# A Nanobody Against a DUF5071 Domain-Containing Protein: What Each Edit Taught

Our target was a DUF5071 domain-containing protein from Lachnospiraceae, possibly one domain of a longer chain. The binder was a nanobody, a single antibody domain that reaches its target through three loops: CDR1, CDR2 and CDR3. Please keep in mind that every structure and every effect on binding here was a model's reasonable guess; nothing was measured.

Target sequence: MLKDIFCMLDEDNDKKTQNKGIEMAKIIQDISPFLQPVEPQFNKNIWHNCAVIICNRSDKQLEAYLDRILEWLQDMNWPGAFLVSERLENFSGELLLPHFLKAIKICLDQADEAWLDNLSLLIKNKELSLMLDETLYKELKVRYNDCWTPKI

Starting nanobody sequence: QVQLVESGGGLVQPGGSLRLSCAASGSIYKFNPRGWYRQAPGKQRELVAHIYGRGKTKYADSVKGRFTISRDNAKNTVYLQMNSLKPEDTAVYYCNEEPSLWELLTSPGGEPETSWGQGTQVTVSS

Backbone model:
């Protein structure tokens, strides 16, 4: 079943086949296979549709996977990365906050400026932003303005 | 070190109101997370209300709709407005101040400490 779903999710297929794969994935309880799967035969061609599958799940279903979901934002050129960021923009701030802070801590400890710049997208999450202190918010806001807003 | 001083406790009838205050002194003013906790005799200290650095609030289910936490940053003071008080609200109320999230993220291997006030008694009785 899972292998057949992955074959359908390939973006080289027509949209009808891709949509059928997405619909079939709704019955799969364990979503961990859809988190940036490393499948040599598909490369990253299935990642966008895997992100669609993930993002259709509830906050409750996704909570246990938030660390891995945040890792999808390490490179915004990865298929599905912007879809994931949009999904997290609407996530419960209370559930997201501990995982968000953990990802930021990793970025600071490893000097991962690219991932930190990408995590700044999540200041668009209003509930999360209200939970930050002013210093952390300002640090992220500067990165957000530099990386993600049009220059005028 | 930050010193936290609670005030506004007292004896009140059921259905009454009280406003607790928690003033911070002895340090530079900050927008750190602040909270109110309570402890009744023989029970563990429990969260009543919390306010995060940029104003998100959280309440214990038992006080939702009756209690409101607020902050006056100019006075570095946090308030707990307690309405529709019940005898089960009787407890010593403590305020606290937690480290900012930025302090937690940037502390080199150390864990900055939560600060606590001395407490103020609230008694709801006929």
């Amino acid at each position: 079943m899972l292998k057949d779903i992955f074959c359908m999710l390939d973006e080289d297929n027509d949209k009808k086949t891709q949509n059928k794969g997405i619909e079939m994935a709704k019955i799969i309880q364990d979503i961990s296979p859809f988190l940036q799967p490393v499948e040599p035969q598909f490369n990253k061609n299935i990642w966008h549709n895997c992100a669609v599958i993930i993002c259709n799940r509830s906050d409750k279903q996704l909570e246990a996977y938030l660390d891995r979901i945040l890792e999808w934002l390490q490179d915004m050129n990865w298929p599905g990365a912007f879809l994931v960021s949009e999904r997290l923009e609407n996530f419960s701030g209370e559930l997201l906050l501990p995982h968000f802070l953990k990802a930021i801590k990793i970025c600071l400890d490893q000097a991962d400026e690219a991932w930190l710049d990408n995590l700044s997208l999540l200041i668009k999450n209003k509930e999360l932003s209200l939970m930050l202190d002013e210093t952390l918010y300002k640090e992220l806001k500067v990165r957000y303005n530099d990386c993600w807003t049009p220059k005028i | 070190q930050v010193q936290l001083v609670e005030s506004g406790g007292g004896l009140v009838q059921p259905g009454g109101s009280l406003r607790l205050s928690c003033a911070a002194s002895g340090s530079i003013y900050k927008f750190n997370p602040r909270g109110w906790y309570r402890q009744a005799p023989g029970k563990q200290r429990e969260l009543v209300a919390h306010i995060y650095g940029r104003g998100k609030t959280k309440y214990a289910d038992s006080v939702k709709g009756r209690f409101t936490i607020s902050r006056d940053n100019a006075k570095n003071t946090v308030y707990l407005q307690m309405n529709s008080l019940k005898p089960e609200d009787t407890a010593v109320y403590y305020c606290n101040e937690e480290p900012s999230l930025w302090e937690l993220l940037t502390s080199p291997g150390g864990e900055p400490e939560t600060s606590w006030g001395q407490g103020t008694q609230v008694t709801v009785s006929s």

Numbering runs sequentially along each chain. The site on the target was a set of helices joined by a short loop. Its middle was greasy, with Leu97, Leu101, Leu132 and Leu136, while its rim was acidic, with Glu94, Glu127, Asp133 and Glu134. In the starting design, the binder's Arg54, in CDR2, paired with target Glu134, and its Lys56 and Lys58 paired with Glu127 and Glu94. From CDR3, the binder's Leu101, Trp102 and Leu105 covered the greasy middle.

We tried edits in turn, each on the best design so far, which I'll call the incumbent.

## Trial 1: S100A

We began in CDR3, where the binder's Ser100 rested against target Asp133. The edit S100A removed the serine's hydroxyl and left a small methyl group. The variant's predicted affinity for the target was maintained, so the incumbent stayed. Ala100 still rested against Asp133. The hydroxyl had made no hydrogen bond to the target in the model, which probably explains why losing it cost so little.

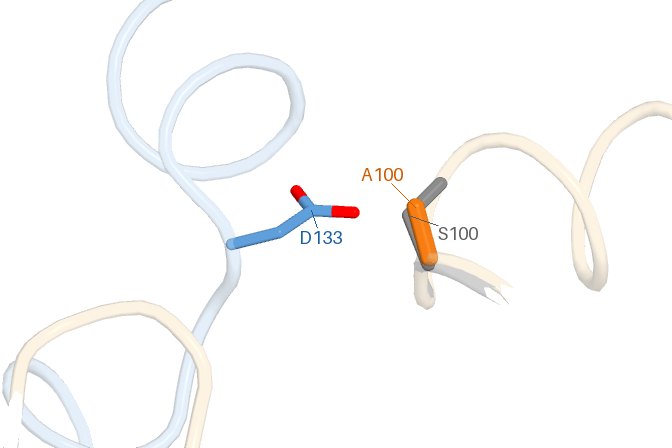
S100A in close-up, with the old side chain in gray, the new one in orange and target residue Asp133 in blue. The close-ups each come from a single predicted structure, whose polar contacts are dashed; only those that persist from model to model count as bonds in the text.

## Trial 2: G55D

Next came CDR2. The binder's Gly55 had no side chain to offer, but its backbone hydrogen-bonded with the backbone of target Leu130. The edit G55D put a negatively charged side chain there. A note on G55D: it was predicted to weaken affinity for the target, and the incumbent stayed. Asp55 kept no steady contact. Nearby, the binder's Tyr52 lost its packing on Met131, and Arg54 lost its packing on Leu132 and Asp133. A negative charge probably sat poorly at a site with so many acidic residues.

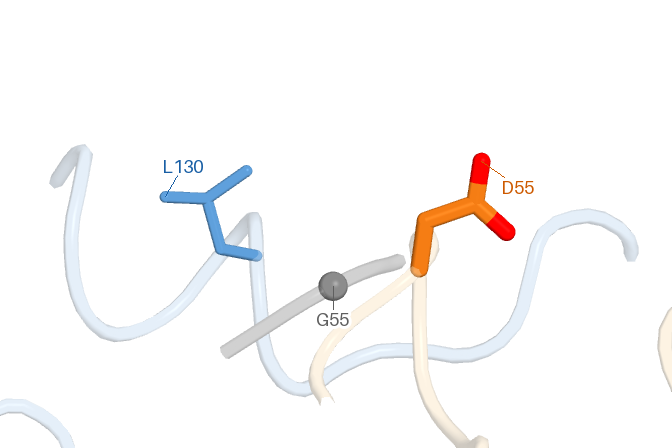
G55D in close-up, with target residue Leu130.

## Trial 3: R54Y

The binder's Arg54 was the busiest residue in CDR2. Its side chain formed a salt bridge with target Glu134 and a hydrogen bond to the backbone of Ser129. Its own backbone paired with those of Leu130 and Leu132, and it also packed against Leu130, Leu132, Asp133 and Tyr137. The edit R54Y exchanged that positive charge for an aromatic ring. In our computational screen, R54Y was predicted to weaken binding by a large margin, and the incumbent stayed. The model could not place Tyr54 reliably, so its new contacts can't be read. The likeliest reason is the lost charge: tyrosine cannot form a salt bridge with Glu134.

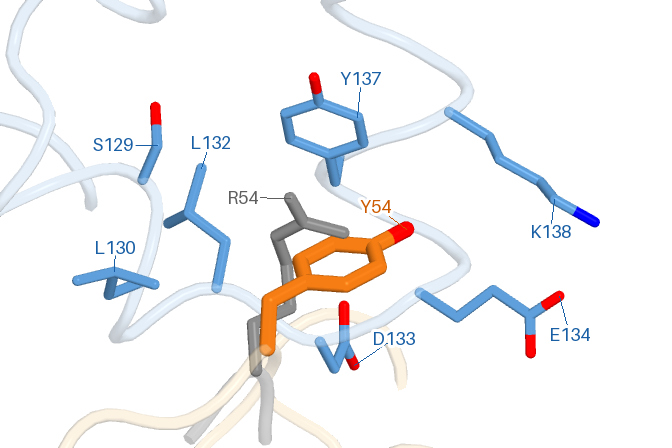
R54Y in close-up, with target residues including Ser129, Leu130, Asp133, Glu134 and Tyr137.

## Trial 4: F31G

In CDR1, the binder's Phe31 made only glancing contact with target Glu134. The edit F31G removed the whole side chain. Under F31G, the predicted affinity of this binder moved sharply upward, and this design became the new incumbent. Gly31 itself made no steady contact, but elsewhere the binder's Leu101 now packed on target Leu97 as well. A bulky, greasy ring beside a charged glutamate was probably a poor match, and one the design could do without.

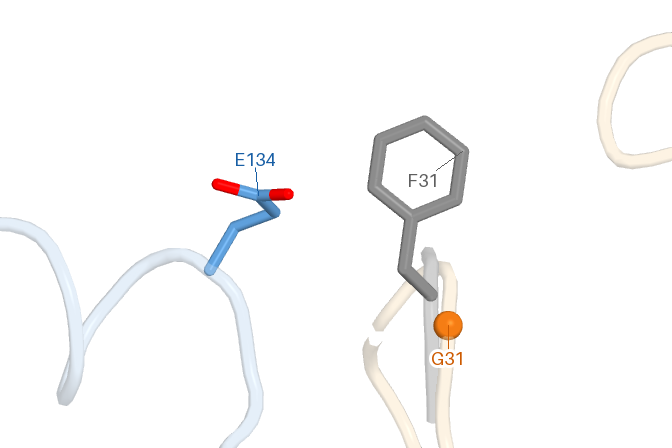
F31G in close-up, with target residue Glu134.

## Trial 5: G55K, W102Y and L105Y

Here three edits arrived together. G55K gave the CDR2 glycine, whose backbone paired with target Leu130, a long charged side chain. W102Y replaced a CDR3 tryptophan that packed on Thr135, Leu136 and Glu139 and whose backbone hydrogen-bonded to Asp133. L105Y replaced a leucine packed among Leu101, Ile104, Lys105 and Leu136 of the target. For the triple mutant, target binding was predicted to be greatly diminished, and the incumbent stayed. None of the three new residues was placed with confidence, so the contacts don't explain the loss, and we could not say which edit was to blame.

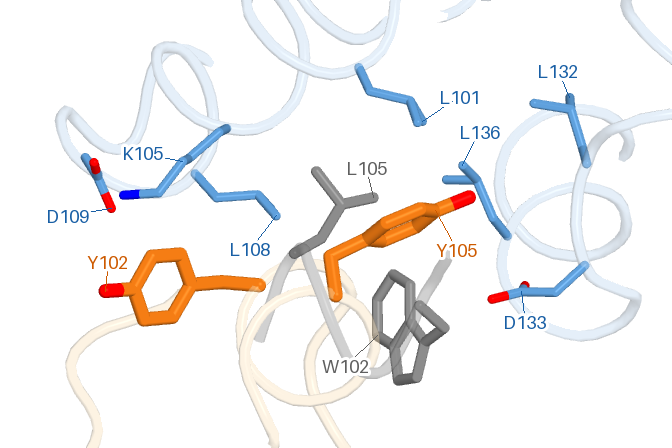
L105Y and W102Y in close-up, with target residues including Leu101, Lys105, Asp133 and Leu136.

## Trial 6: S100A

We then repeated S100A, now in the design carrying Gly31. The binder's Ser100 still rested on target Asp133. Modeling suggested that, upon S100A, the binder retained its affinity for the target, and the incumbent stayed. Ala100 only grazed Asp133 this time. As before, the serine had formed no hydrogen bond to the target, so this contact was probably a minor one.

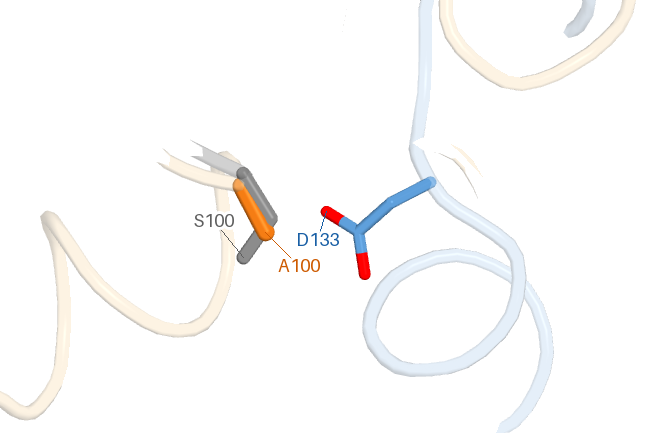
S100A in close-up, in the Gly31 design, with target residue Asp133.

## Trial 7: Y52N

The binder's Tyr52, in CDR2, laid its ring against target Met131. The edit Y52N replaced it with a smaller, polar side chain. The variant's predicted affinity for the target decreased greatly, and the incumbent stayed. Asn52 had no reliable placement in the model. Asparagine has no aromatic ring to cover a greasy methionine, which is a plausible reason for the loss.

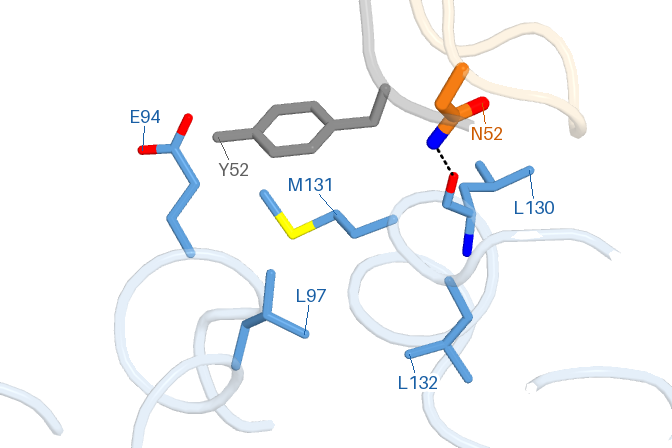
Y52N in close-up, with target residues including Glu94, Leu97, Leu130 and Met131.

## Trial 8: L101Y

Back in CDR3, the binder's Leu101 packed on Leu97, Leu101, Leu132 and Leu136 of the target, and its backbone hydrogen-bonded to Asp133. The edit L101Y brought in a larger side chain, aromatic but with a polar hydroxyl. A note on L101Y: it was predicted to improve affinity for the target, and it became the new incumbent. Tyr101 kept the backbone hydrogen bond and the packing on Leu97, Leu101 and Leu132, but not the contact with Leu136. That list is shorter, not longer, so the contacts alone don't explain the gain.

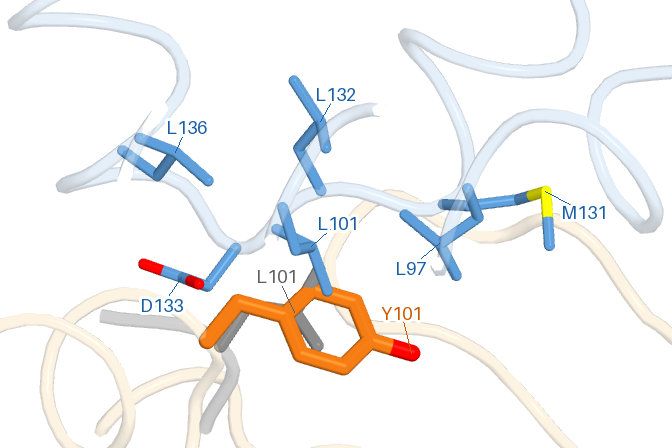
L101Y in close-up, with target residues including Leu97, Leu101, Leu132, Asp133 and Leu136.

## Trial 9: G53F

The binder's Gly53, in CDR2, lightly brushed target residues Leu130 through Asp133. The edit G53F placed a large aromatic ring in that spot. In our computational screen, G53F was predicted to weaken binding by a wide margin, and the incumbent stayed. Phe53 did pack on Asp133 and Glu134. Yet its neighbor Arg54 lost its backbone pairing with Leu132 and its packing on Asp133 and Glu134. The new bulk probably crowded the arginine out of a better arrangement.

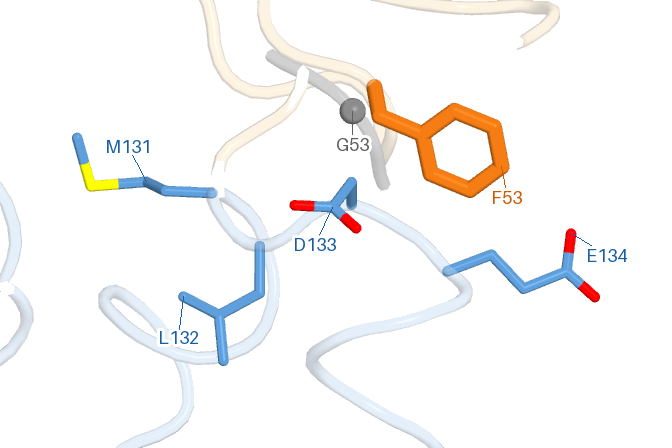
G53F in close-up, with target residues Met131, Leu132, Asp133 and Glu134.

## Trial 10: R54V, Y101A and W102K

This was another triple. R54V took away the arginine that bridged to target Glu134. Y101A cut back the tyrosine lying on Leu97, Leu101 and Leu132. W102K swapped the tryptophan packed on Thr135, Leu136 and Glu139 for a flexible, charged lysine. Under these three edits, the predicted affinity of the binder moved far downward, and the incumbent stayed. The model placed none of the new residues confidently. Losing a charge partner and two aromatic rings together plausibly hurt, but the shares could not be separated.

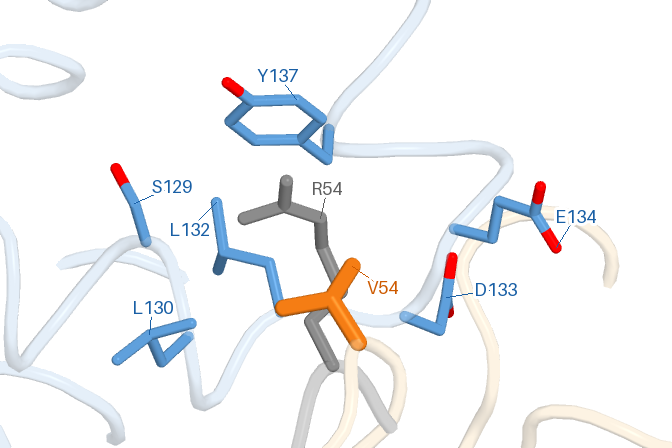
R54V in close-up, with target residues including Ser129, Leu130, Asp133, Glu134 and Tyr137.

## Trial 11: G31N, G53W and K56Y

G31N added a polar side chain in CDR1, where Gly31 had only grazed target Asp133. G53W put the largest side chain of all where Gly53 had brushed the loop. K56Y replaced a lysine that bridged to Glu127, packed on Leu130 and Met131, and paired through its backbone with Leu130. For this triple mutant, target binding was predicted to be greatly diminished, and the incumbent stayed. Asn31 found no steady contact. Tyr56 hydrogen-bonded to Glu94 and packed on Glu94, Glu127, Leu130 and Met131. Trp53 packed on Asp133 and Glu134, while Arg54 lost the same contacts as under G53F. Bulk at position 53 was therefore a likely culprit, though this trial did not isolate it.

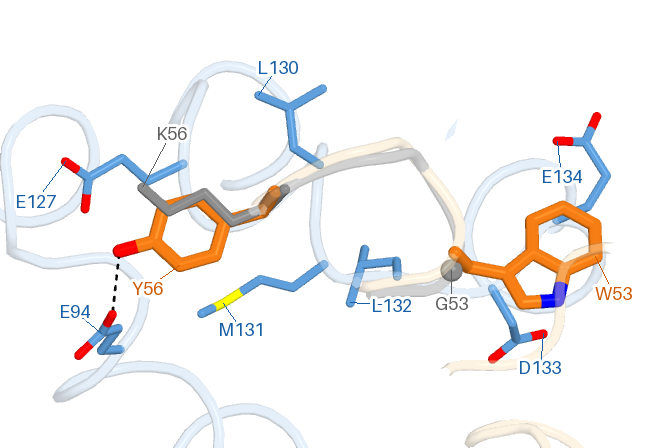
K56Y and G53W in close-up, with target residues including Glu94, Glu127, Met131, Asp133 and Glu134.

## Trial 12: R54W

We returned to Arg54, with its salt bridge to target Glu134 and its side-chain hydrogen bond to the backbone of Ser129. The edit R54W offered a broad aromatic ring instead. Modeling suggested that, upon R54W, the binder lost a great deal of affinity for the target, and the incumbent stayed. Trp54 kept a backbone pairing with Leu130 and packed on Glu134, but the salt bridge was gone. The binder's Gly55 and Lys56 also lost their backbone pairings with Leu130. A neutral ring probably could not replace a positive charge beside this glutamate.

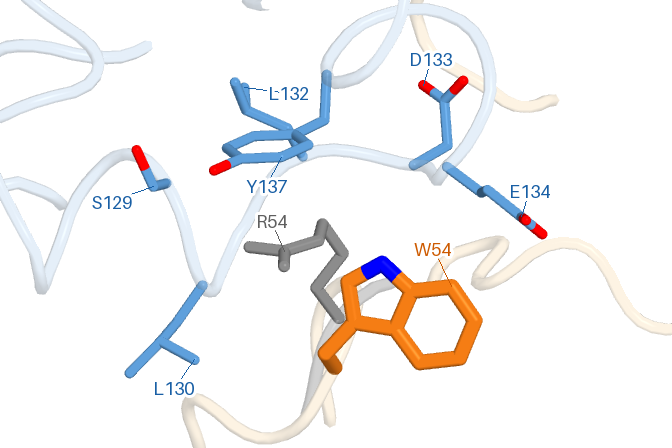
R54W in close-up, with target residues including Ser129, Leu130, Leu132, Glu134 and Tyr137.

## Trial 13: G53Y

The edit G53Y tested the brushing glycine again, this time with a ring that carries a hydroxyl. The variant's predicted affinity for the target decreased greatly, and the incumbent stayed. Tyr53 packed on target residues Leu132 and Asp133. Once more, though, Arg54 lost its backbone pairing with Leu132 and its packing on Asp133 and Glu134. The hydroxyl brought no rescue, which suggests that size was the trouble.

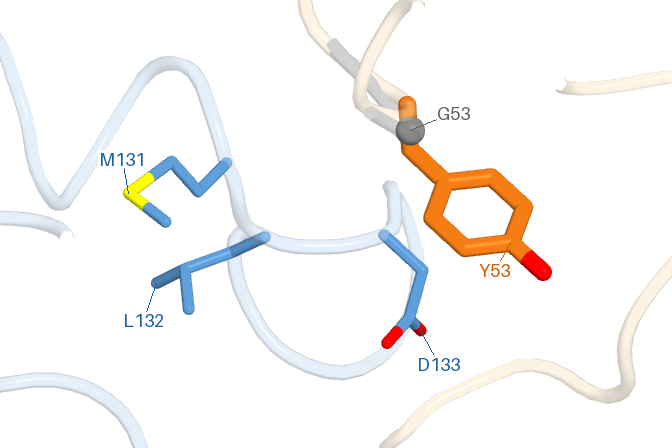
G53Y in close-up, with target residues Met131, Leu132 and Asp133.

## Trial 14: G31S, P33S and K56Y

G31S placed a small polar side chain in CDR1, where glycine had grazed target Asp133. P33S changed a CDR1 proline that made no steady contact. K56Y again replaced the lysine paired with Glu127, this time with Gly53 left alone. A note on this trio: it was predicted to improve affinity for the target, and it became the new incumbent. Ser31 packed on Asp133 and Glu134, and its side chain hydrogen-bonded to the backbone of Glu134. Ser33 still touched nothing steadily. Tyr56 hydrogen-bonded to Glu94, packed on Glu94, Glu127, Leu130 and Met131, and kept its backbone pairing with Leu130. The binder's Tyr52 also reached Leu97. The new contacts at 31 and 56 probably helped, but no single edit can claim the gain.

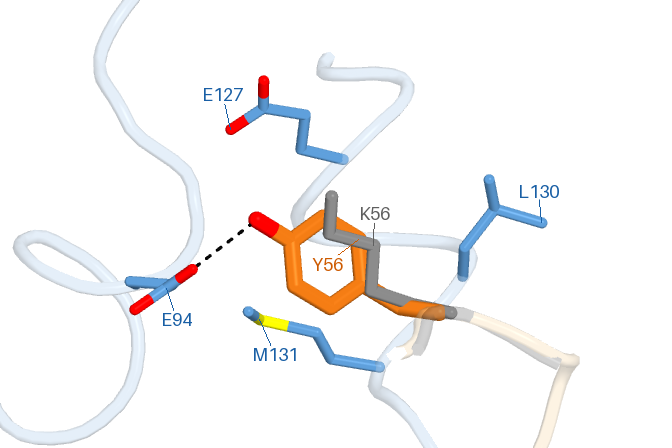
K56Y in close-up, with target residues Glu94, Glu127, Leu130 and Met131.

## Trial 15: Y29R, R54S and L105I

Y29R changed a CDR1 tyrosine with no steady target contact. R54S shortened the arginine that bridged to target Glu134. L105I reshaped the leucine packed on Leu101, Ile104, Lys105 and Leu136. In our computational screen, the trio was predicted to weaken binding by a large margin, and the incumbent stayed. Arg29 still made no steady contact. Ser54 kept only Leu130, and Ile105 exchanged Leu101 for Leu108. Ser31 lost its contacts with Asp133 and Glu134, although Tyr56 gained a hydrogen bond to Glu127. The missing salt bridge was the likeliest cause, but the edits were not separated.

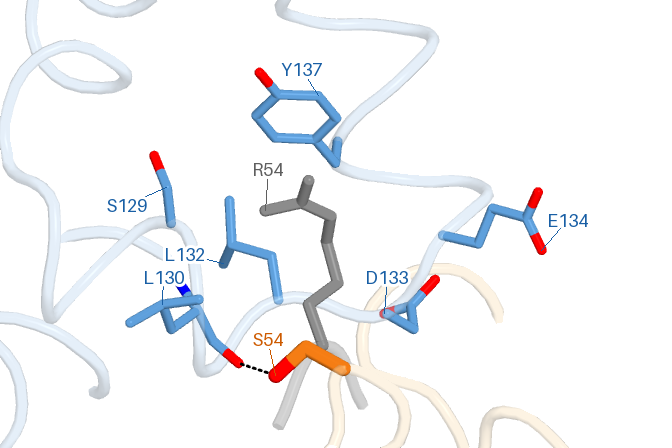
R54S in close-up, with target residues including Ser129, Leu130, Asp133, Glu134 and Tyr137.

## Trial 16: G53Q, S100E and L105M

G53Q gave the brushing glycine a long polar side chain. S100E put a negative charge where serine had rested on target Asp133. L105M replaced the packed leucine with a more flexible side chain. Under these edits, the predicted affinity of the binder moved far downward, and the incumbent stayed. Gln53 packed on Glu134 and hydrogen-bonded to its backbone, while Ser31 lost its contacts with Asp133 and Glu134. Glu100 hydrogen-bonded to Thr135 but sat close to Asp133, and Met105 no longer touched Leu101 or Leu136. Like charges repel, so Glu100 may have contributed, but we could not assign the loss to one edit.

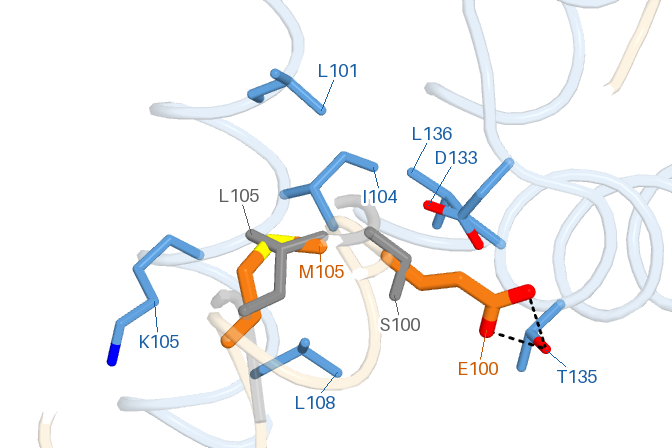
L105M and S100E in close-up, with target residues including Leu101, Lys105, Leu108, Asp133 and Thr135.

## The design that came out on top

The best design was therefore the one from Trial 14, carrying F31S, P33S, K56Y and L101Y relative to the start. Its predicted binding was far better than the starting design's.

Final nanobody sequence: QVQLVESGGGLVQPGGSLRLSCAASGSIYKSNSRGWYRQAPGKQRELVAHIYGRGYTKYADSVKGRFTISRDNAKNTVYLQMNSLKPEDTAVYYCNEEPSYWELLTSPGGEPETSWGQGTQVTVSS

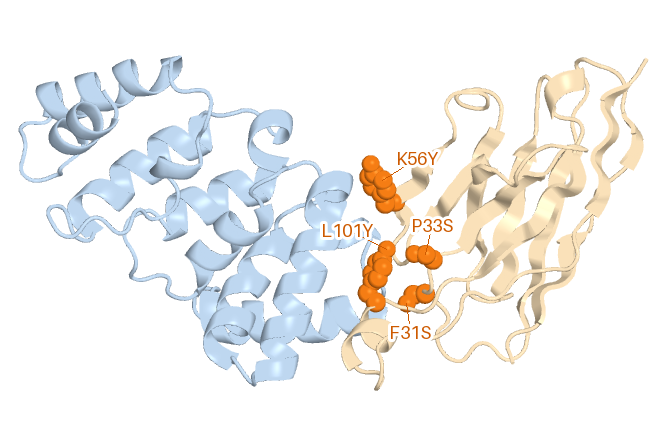
The whole final complex, with the target in pale blue, the binder in pale orange and the side chains that differ from the start as orange spheres.

## What this target wants from a binder

The predictions favor a positive charge at position 54, facing target Glu134. Tyrosine and tryptophan each failed there alone, and valine and serine appeared only in losing combinations. Beside it, they favor glycine at 53: phenylalanine and tyrosine were each costly alone, and tryptophan and glutamine fared no better in company. Glycine also looks best at 55, where aspartate hurt and lysine was part of a losing trio.

An aromatic ring suits position 52, against Met131, at least compared with asparagine. Tyrosine beat leucine at 101, over the target's leucines. Tyrosine at 56 appeared in one losing trio and one winning one, so its promise is real but unproven. Tryptophan at 102 and leucine at 105 are sensible to keep, though their replacements were only ever tested in groups.

At 31, avoid a large greasy side chain. Glycine was much better than phenylalanine, and serine came in with a winning group. At 100, serine and alanine were equivalent, so a small residue is enough. Lys58, paired with Glu94, was never tested. Across this acidic rim, the predictions advise caution with added negative charge: aspartate at 55 hurt, and glutamate at 100 came with a loss that it may only partly explain.